Scientist: A proline sits on an exposed strand of this nucleotidyltransferase family protein from a Solirubrobacterales bacterium, with acidic residues around it. Here are the sequences.

Target: MALAGLILAAGAGSRYGHEPKLLADLDGRPVLEHAIAAQCSVAALERIVVVLGAHADAIVEAVDFGRAEPLVCERWSDGVSASLRCGTEALADAERVIVTLGDEPLMRSEIIARFVETPPGSRATYGGQPGHPVVLGPRQIHSLRALSGDRGARELLDGGKTIECGDLGPRGDIDTPNDLEAIRRSAR

Starting binder: GFEEEKRFLYPQAKVWYKLFRKRKKKGTLSKGFVKRFIDLLKEFLGYSDLEEVKNWLKEVEKFA

Co-folded model of the target and the binder:
């Protein structure tokens, strides 16, 4: 398989409060569903895996996965590095993996499409700040085995190609209910 | 390791069975998904004797 997509959606969202932030409504759909739809719209992604952990059962009940496939990761509570290892192991036959976040509902398929042919180690920037998508290849995936906690893919990508994506609008990730409300206001 | 991931095989199988039923209803089952789901169910049944999962495997195999 030449190219796969990976969506990280395993975190508990502890700063969001008691409700699963990935299930919060945005324009009539769960936050996670927007992130899934963005990857599903990119035909070059041969498989799309969504790594779940916290709230996995409720998420699969409520979210339309399109052509994406959920993966329940036992060690999700160990941090984002564990989720990455879990997802990249399930995609071990892929030459390249494009990674996005489930809590970024404003991610656009047009942004993801910029990375379809970029080398492993590529990453997006937004006003010069690193963000997603990121592109992992065999070397980056091998290096994941040495990482721990929430210090993850960013360090694997130092010195890699960057593509500025701020021209396609705000990225908008969700950490708190106020973040989601700000997105709702800007979308009106 | 892999031992910790195996103890989550039943939650994974439950999640995929829900997805299988949704895709069957919509007519969007793919050969790849069905094959991967069969492999998952067989792996679980290597560790467990749950009749529910045996019945899921029989149902899913009809779409192989």
């Amino acid at each position: 398989m030449a190219l796969a997509g990976l969506i990280l959606a395993a975190g508990a969202g502890s700063r969001y409060g008691h409700e699963p932030k990935l299930l919060a409504d945005l324009d009539g759909r769960p936050v996670l569903e927007h992130a899934i739809a963005a990857q599903c719209s990119v035909a070059a992604l041969e498989r799309i895996v969504v790594v779940l952990g916290a709230h996995a059962d409720a998420i699969v009940e409520a979210v339309d996965f399109g052509r994406a496939e959920p993966l329940v990761c036992e060690r999700w509570s160990d941090g984002v590095s564990a989720s990455l290892r879990c997802g990249t192991e399930a995609l071990a036959d892929a030459e390249r993996v494009i990674v996005t976040l489930g809590d970024e509902p404003l991610m656009r398929s047009e942004i993801i499409a910029r990375f379809v042919e970029t080398p492993p180690g590529s990453r997006a920037t937004y006003g010069g700040q690193p963000g997603h998508p990121v592109v992992l290849g065999p070397r980056q995936i091998h290096s994941l085995r040495a990482l721990s906690g929430d210090r993850g893919a960013r360090e694997l990508l130092d010195g890699g190609k960057t593509i500025e994506c701020g021209d396609l609008g705000p990225r908008g990730d969700i950490d708190t209910p106020n973040d989601l409300e700000a997105i709702r206001r800007s979308a009106r | 390791g892999f031992e910790e991931e195996k103890r989550f095989l039943y939650p994974q199988a439950k999640v995929w069975y829900k997805l299988f039923r949704k895709r069957k209803k919509k007519g969007t089952l793919s050969k790849g998904f069905v094959k991967r789901f069969i492999d998952l169910l067989k792996e679980f049944l290597g560790y467990s004797d749950l009749e529910e999962v045996k019945n899921w495997l029989k149902e899913v195999e009809k779409f192989a």

Colleague: That is the target's Pro70, which faces the binder's first helix. Every residue we discuss below position 40 is the binder's, and the rest are the target's. Structures and binding effects all come from a model, with nothing measured.

Scientist: With the starting design as the reference, what does F8M do? Phe8 rests against Glu74.

Colleague: Predicted affinity is essentially unchanged, so the reference stays. Met8 only grazes Glu74, and the Glu4 salt bridge to Arg75 disappears, suggesting that neither contact is decisive.

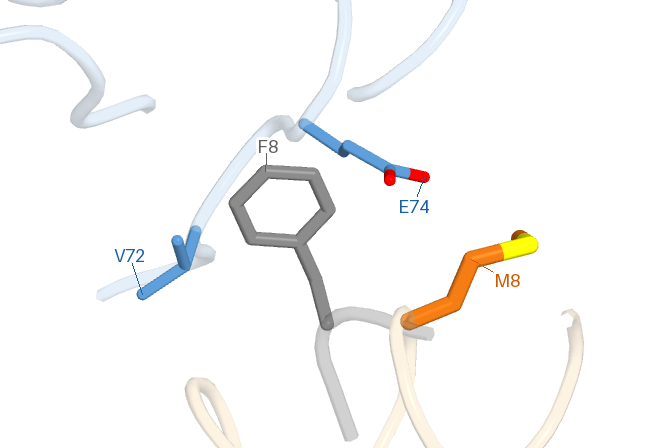
F8M near Val72 and Glu74, with the old side chain gray, the new one orange and target residues blue. Dashes in these pictures mark polar contacts in a single prediction; only those that persist from model to model count as bonds in the text.

Scientist: And K14R? Lys14 has no steady partner.

Colleague: It is expected to enhance affinity and becomes the reference. Arg14 forms a salt bridge with Asp57, probably helped by its longer reach. Val15 shifts from Pro70 toward Ala56 and Asp57.

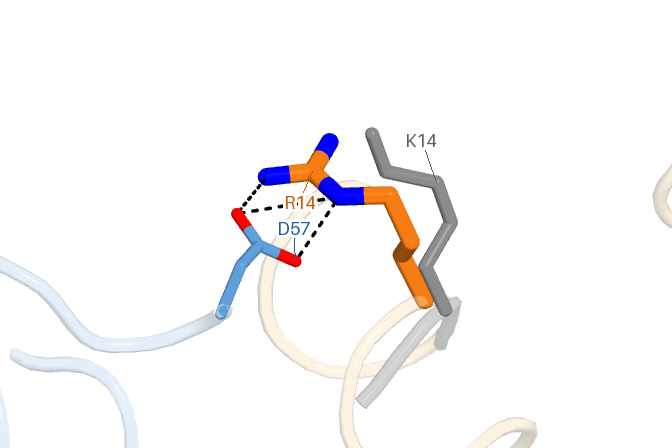
K14R beside the target's Asp57.

Scientist: R36K changes the second helix, where Arg36 pairs with Glu69 and lies against Arg47 despite their like charges.

Colleague: That candidate comes out behind in the prediction. Lys36 keeps the salt bridge and the repulsion but loses the packing. Arginine's flat guanidinium can stack on another arginine, which may explain the difference.

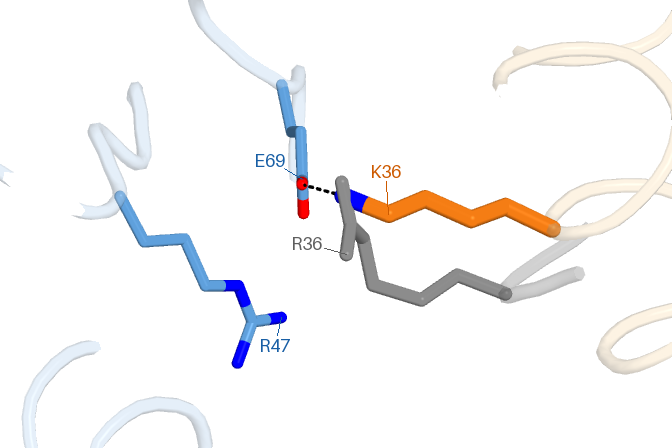
R36K with the target's Arg47 and Glu69.

Scientist: What about K26R? In the reference, Lys26 just brushes Asp64.

Colleague: The prediction is level, and the replacement is not kept. Arg26 does bridge to Asp64, but an exposed ion pair may barely repay the water it displaces.

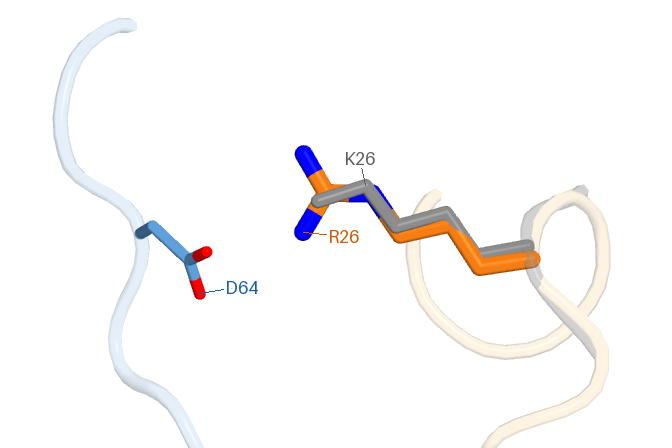
K26R beside the target's Asp64.

Scientist: Suppose it comes as L19V/K26R, with Leu19 lying against Pro70?

Colleague: Again predicted affinity hardly moves, and the reference stands. Val19 still covers Pro70 and Arg26 pairs with Asp64, so a smaller hydrophobic side chain seems adequate at 19.

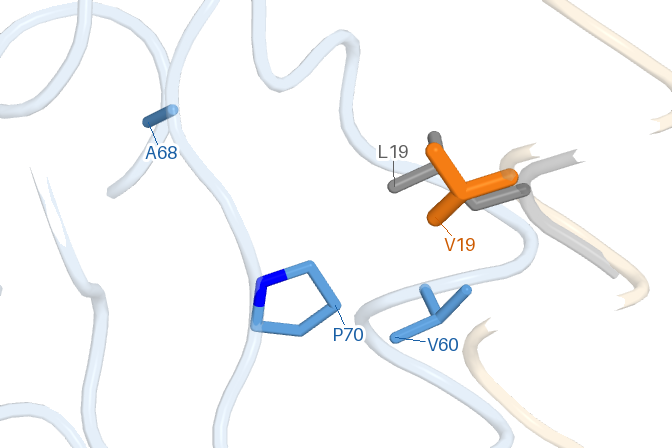
L19V among the target's Val60, Ala68 and Pro70.

Scientist: Pro11 only skims Val72. How does P11G fare?

Colleague: It is much less likely to bind, by the model. Gly11 has no steady contact, and Val15 leaves Ala56 and Asp57. Those small losses hardly explain the drop; glycine's flexibility may loosen the helix.

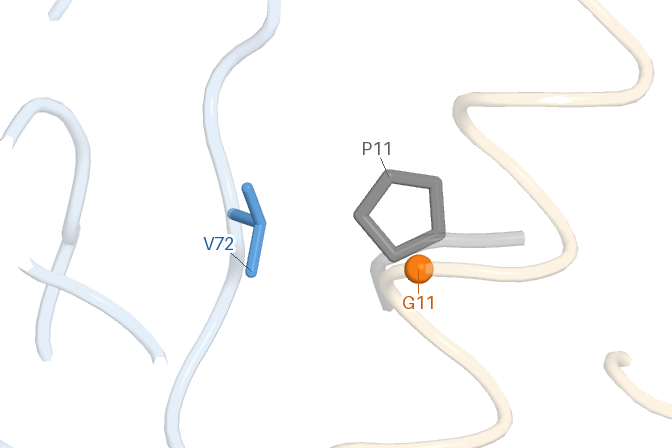
P11G near the target's Val72.

Scientist: Take Q12M/L19Q. Gln12 touches Leu71 and hydrogen-bonds to the backbone of Pro70 and Val72, while Leu19 covers Pro70.

Colleague: Predicted affinity is far lower. Both new side chains merely graze the target. Methionine cannot replace the amide's hydrogen bonds, and glutamine makes a polar cover for proline, so either could be responsible.

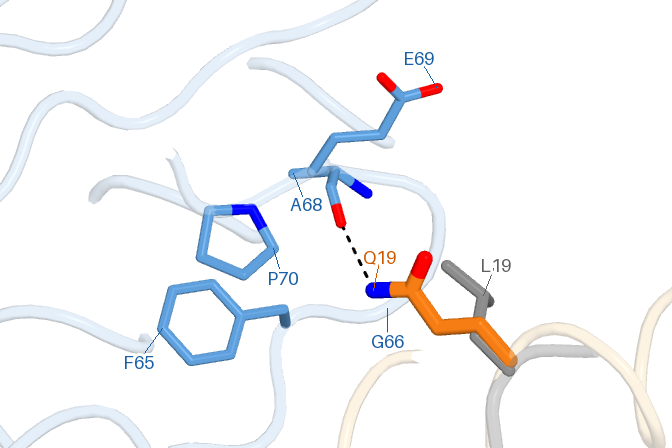
L19Q near the target's Phe65 to Pro70, with the old binder overlaid on the new pose.

Scientist: And P11E/Q12W, changing both residues beside Val72?

Colleague: It falls far behind in the prediction, and the model cannot place the binder reliably. Any reason is a guess: tryptophan may be too bulky, or glutamate unwelcome on an acidic surface.

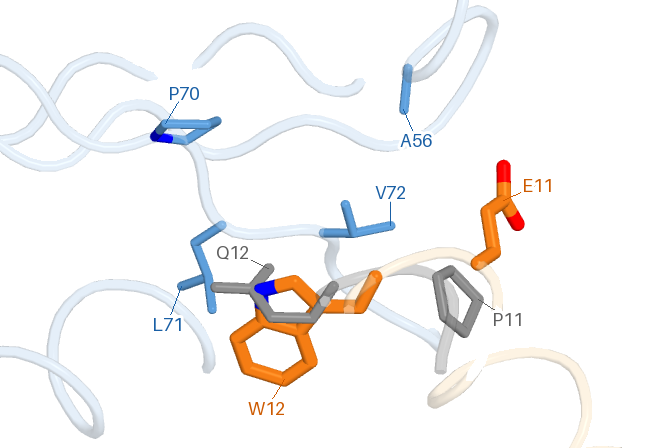
P11E/Q12W with the target's Ala56, Pro70, Leu71 and Val72.

Scientist: In K18E/L19F, the old Lys18 leans on Asp57 and Leu19 on Pro70. What happens?

Colleague: The pair is expected to reduce affinity. Phe19 reaches Phe65 as well as Pro70, but Glu18 sits near the like-charged Glu61, and Gln12 loses its bond to Pro70. Repulsion is plausible, though the larger ring may contribute.

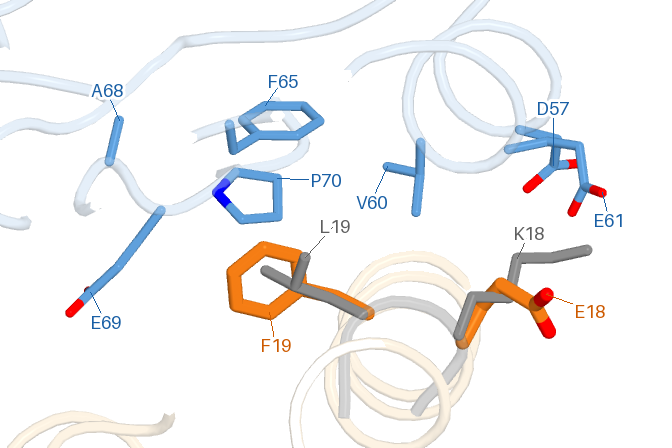
K18E/L19F with the target's Asp57, Glu61, Phe65 and Pro70.

Scientist: What if Pro11 and Gln12, along the strand, are replaced as P11L/Q12W?

Colleague: This candidate is far less likely to bind, by the model. Leu11 meets Val72, and Trp12 lies against Leu71 and Val72, but the backbone hydrogen bonds from 12 vanish. Extra packing apparently cannot substitute for them, though neither replacement is isolated.

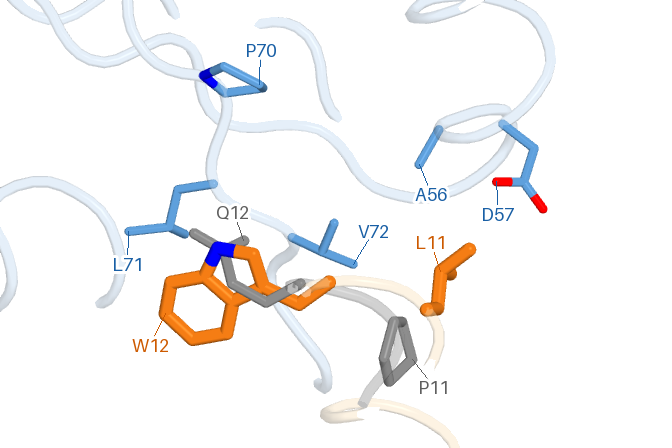
P11L/Q12W with the target's Pro70, Leu71 and Val72.

Scientist: Then W16H? Trp16 spans Glu69 and Pro70 and hydrogen-bonds to the Pro70 backbone.

Colleague: Predicted affinity drops sharply. His16 still touches Pro70, but loses Glu69 and the hydrogen bond. The indole probably provides both breadth and a well-placed NH, which the smaller ring cannot match.

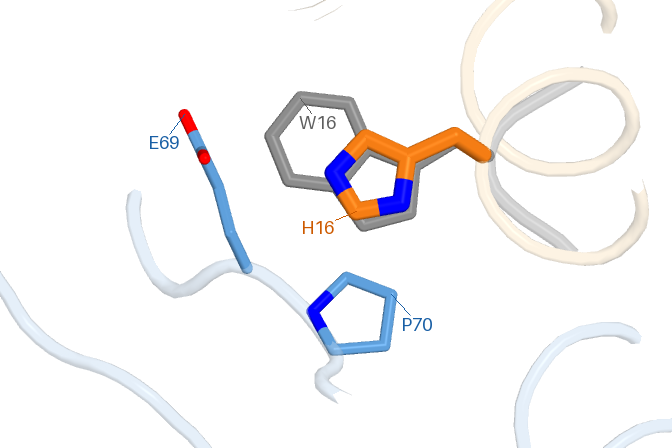
W16H beside the target's Glu69 and Pro70.

Scientist: How about L19Q/F33Q? Leu19 sits on Pro70 and Phe33 on Glu69.

Colleague: It comes out far behind in the prediction. Gln19 contacts Val60, Phe65 and Pro70, and Gln33 keeps Glu69 and bonds to the Arg67 backbone, while Trp16 leaves Glu69. Burying a polar amide in that hydrophobic patch may be costly, although the replacement at 33 could share the blame.

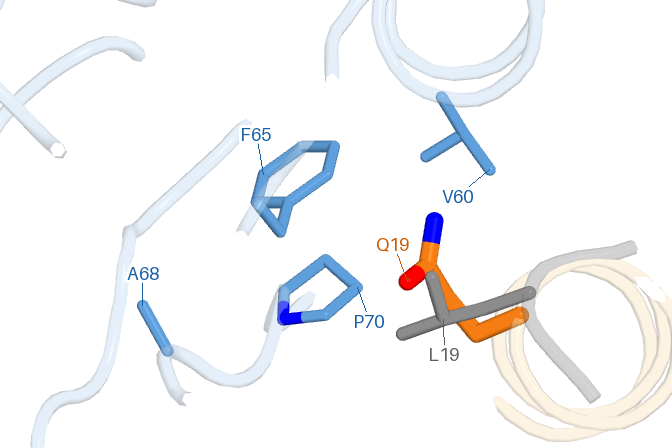
L19Q among the target's Val60, Phe65, Ala68 and Pro70.

Scientist: Consider E3W/R14K. Glu3 has no steady contact, and Arg14 pairs with Asp57.

Colleague: Predicted affinity is lower. Neither new residue holds on to the target. Losing the Asp57 salt bridge is the likely cause, in keeping with the earlier comparison at 14.

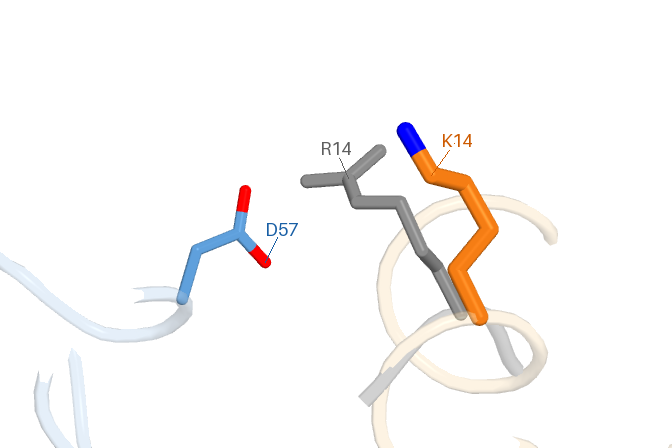
R14K beside the target's Asp57.

Scientist: And V15A/K26S? Val15 nestles among Ala56, Asp57, Val60 and Val72, while Lys26 brushes Asp64.

Colleague: That is expected to reduce affinity greatly. Ala15 reaches only Val60, and Ser26 has no steady partner. I suspect the hollow left at 15, since Lys26 had little contact to lose, but the two are not separated.

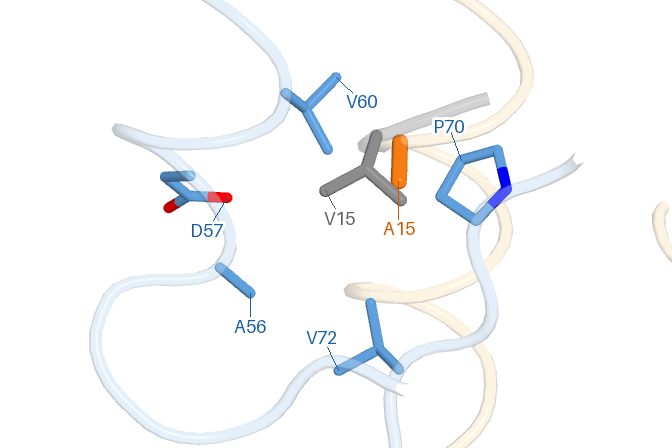
V15A among the target's Ala56, Asp57, Val60, Pro70 and Val72.

Scientist: What of Q12N/R21K? Gln12 bonds to the strand at Pro70 and Val72, and Arg21 has no steady contact.

Colleague: It comes out ahead in the prediction and is the new reference. Asn12 gives up Pro70 but keeps the Val72 backbone bond and packs against that residue. Lys21 stays clear of the target. The shorter amide may fit more snugly, though the credit belongs to the pair.

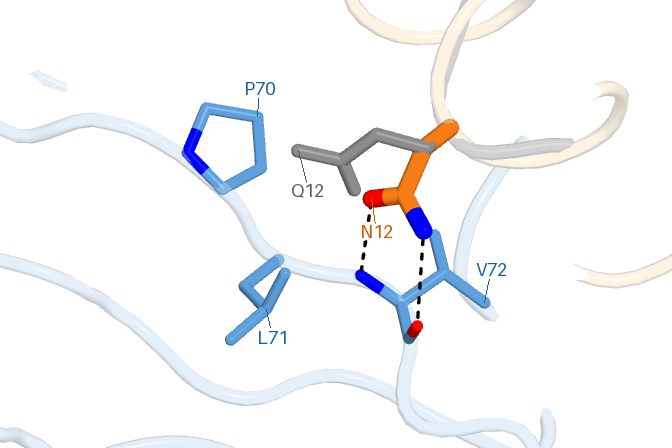
Q12N along the target's Pro70, Leu71 and Val72.

Scientist: In R23K/F33H, Arg23 starts out bonded to the backbone of Gly66 and Ala68, with Phe33 against Glu69. Does it matter?

Colleague: Predicted affinity is about the same, so neither is kept. Lys23 retains only Gly66, while His33 touches Arg67 and bonds to its backbone. The loss and gain may cancel.

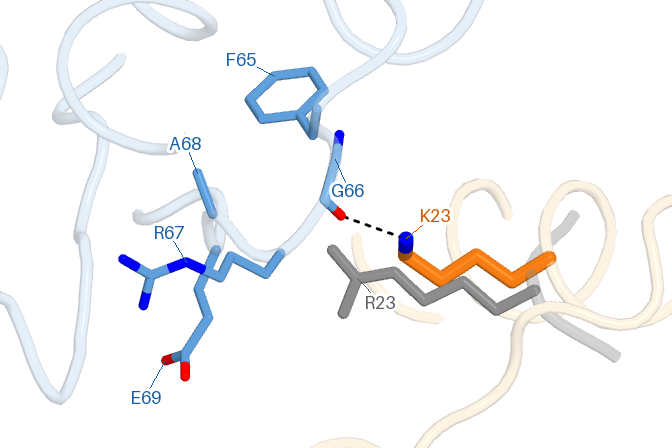
R23K beside the target's Phe65 to Glu69.

Scientist: And W16F/K18R? Trp16 touches Glu69 and bonds to Pro70, and Lys18 now forms a salt bridge with Asp57.

Colleague: It is much less likely to bind, by the model. Phe16 keeps Glu69 but has no NH to offer Pro70. Arg18 packs against Asp57 and bonds to its backbone instead of forming the salt bridge. The histidine result makes the missing indole the likelier cause.

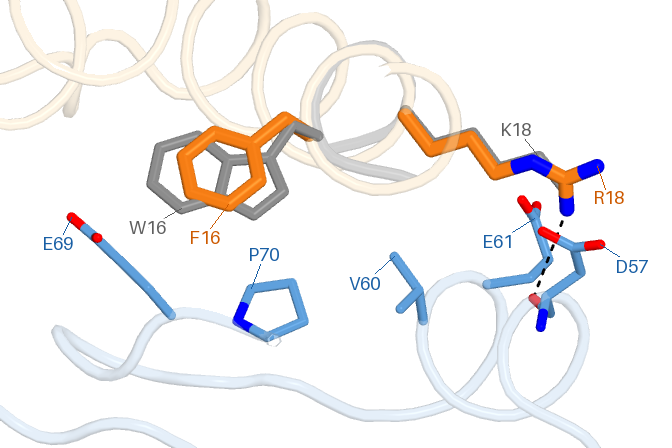
W16F/K18R with the target's Asp57, Glu61, Glu69 and Pro70.

Scientist: How does P11R/K18I do? Pro11 skims Val72, and Lys18 pairs with Asp57.

Colleague: Predicted affinity is higher, and this becomes the reference. Arg11 forms a salt bridge with Glu74, while Ile18 lies across Asp57, Val60 and Glu61. Either the new charge pair or the broader packing could account for the gain.

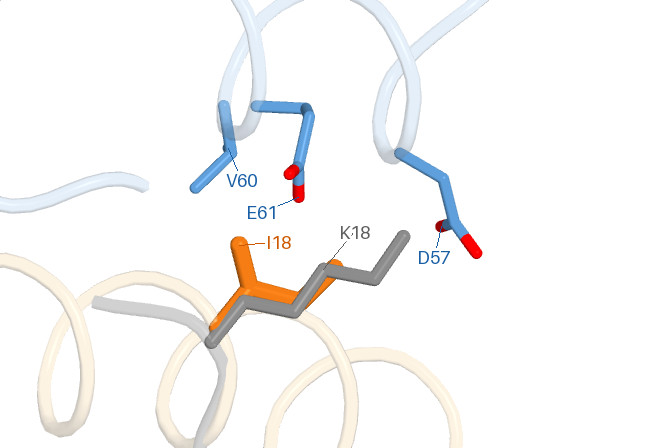
K18I against the target's Asp57, Val60 and Glu61.

Scientist: Which design is best overall?

Colleague: That one, carrying P11R/Q12N/K14R/K18I/R21K. It comes out far ahead of the start in the prediction, with a confidently modelled interface.

Final binder: GFEEEKRFLYRNARVWYILFKKRKKKGTLSKGFVKRFIDLLKEFLGYSDLEEVKNWLKEVEKFA

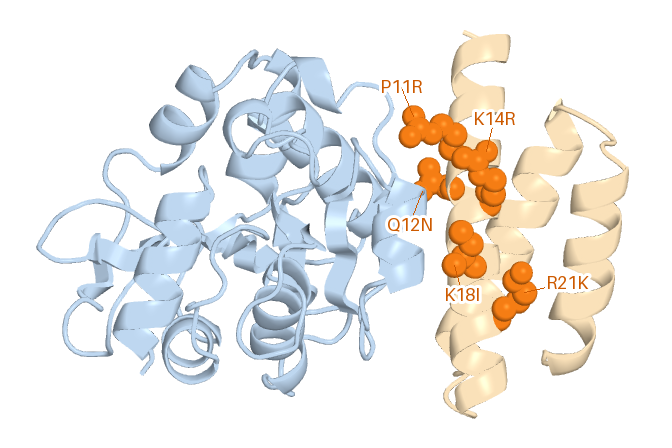
The final complex, with the target pale blue, the binder pale orange and side chains that differ from the start as orange spheres.

Scientist: So what does this target want from a binder?

Colleague: The predictions favor a helix that covers the hydrophobic patch around Val60, Pro70 and Val72 while hydrogen-bonding to the strand's backbone. That means tryptophan at 16, a small amide at 12, valine at 15 and an aliphatic side chain such as leucine or valine at 19. Around that core, they favor arginine at 14 for Asp57 and at 36 for Glu69 and Arg47, plus Arg11 and Ile18 as a pair. Positions 8, 23, 26 and 33 seem to tolerate some change.

They argue against glycine at 11 and a smaller ring at 16. On evidence from combined replacements, they also disfavor bulky hydrophobic residues at 12, alanine at 15, glutamine at 19 and added negative charge facing this acidic surface.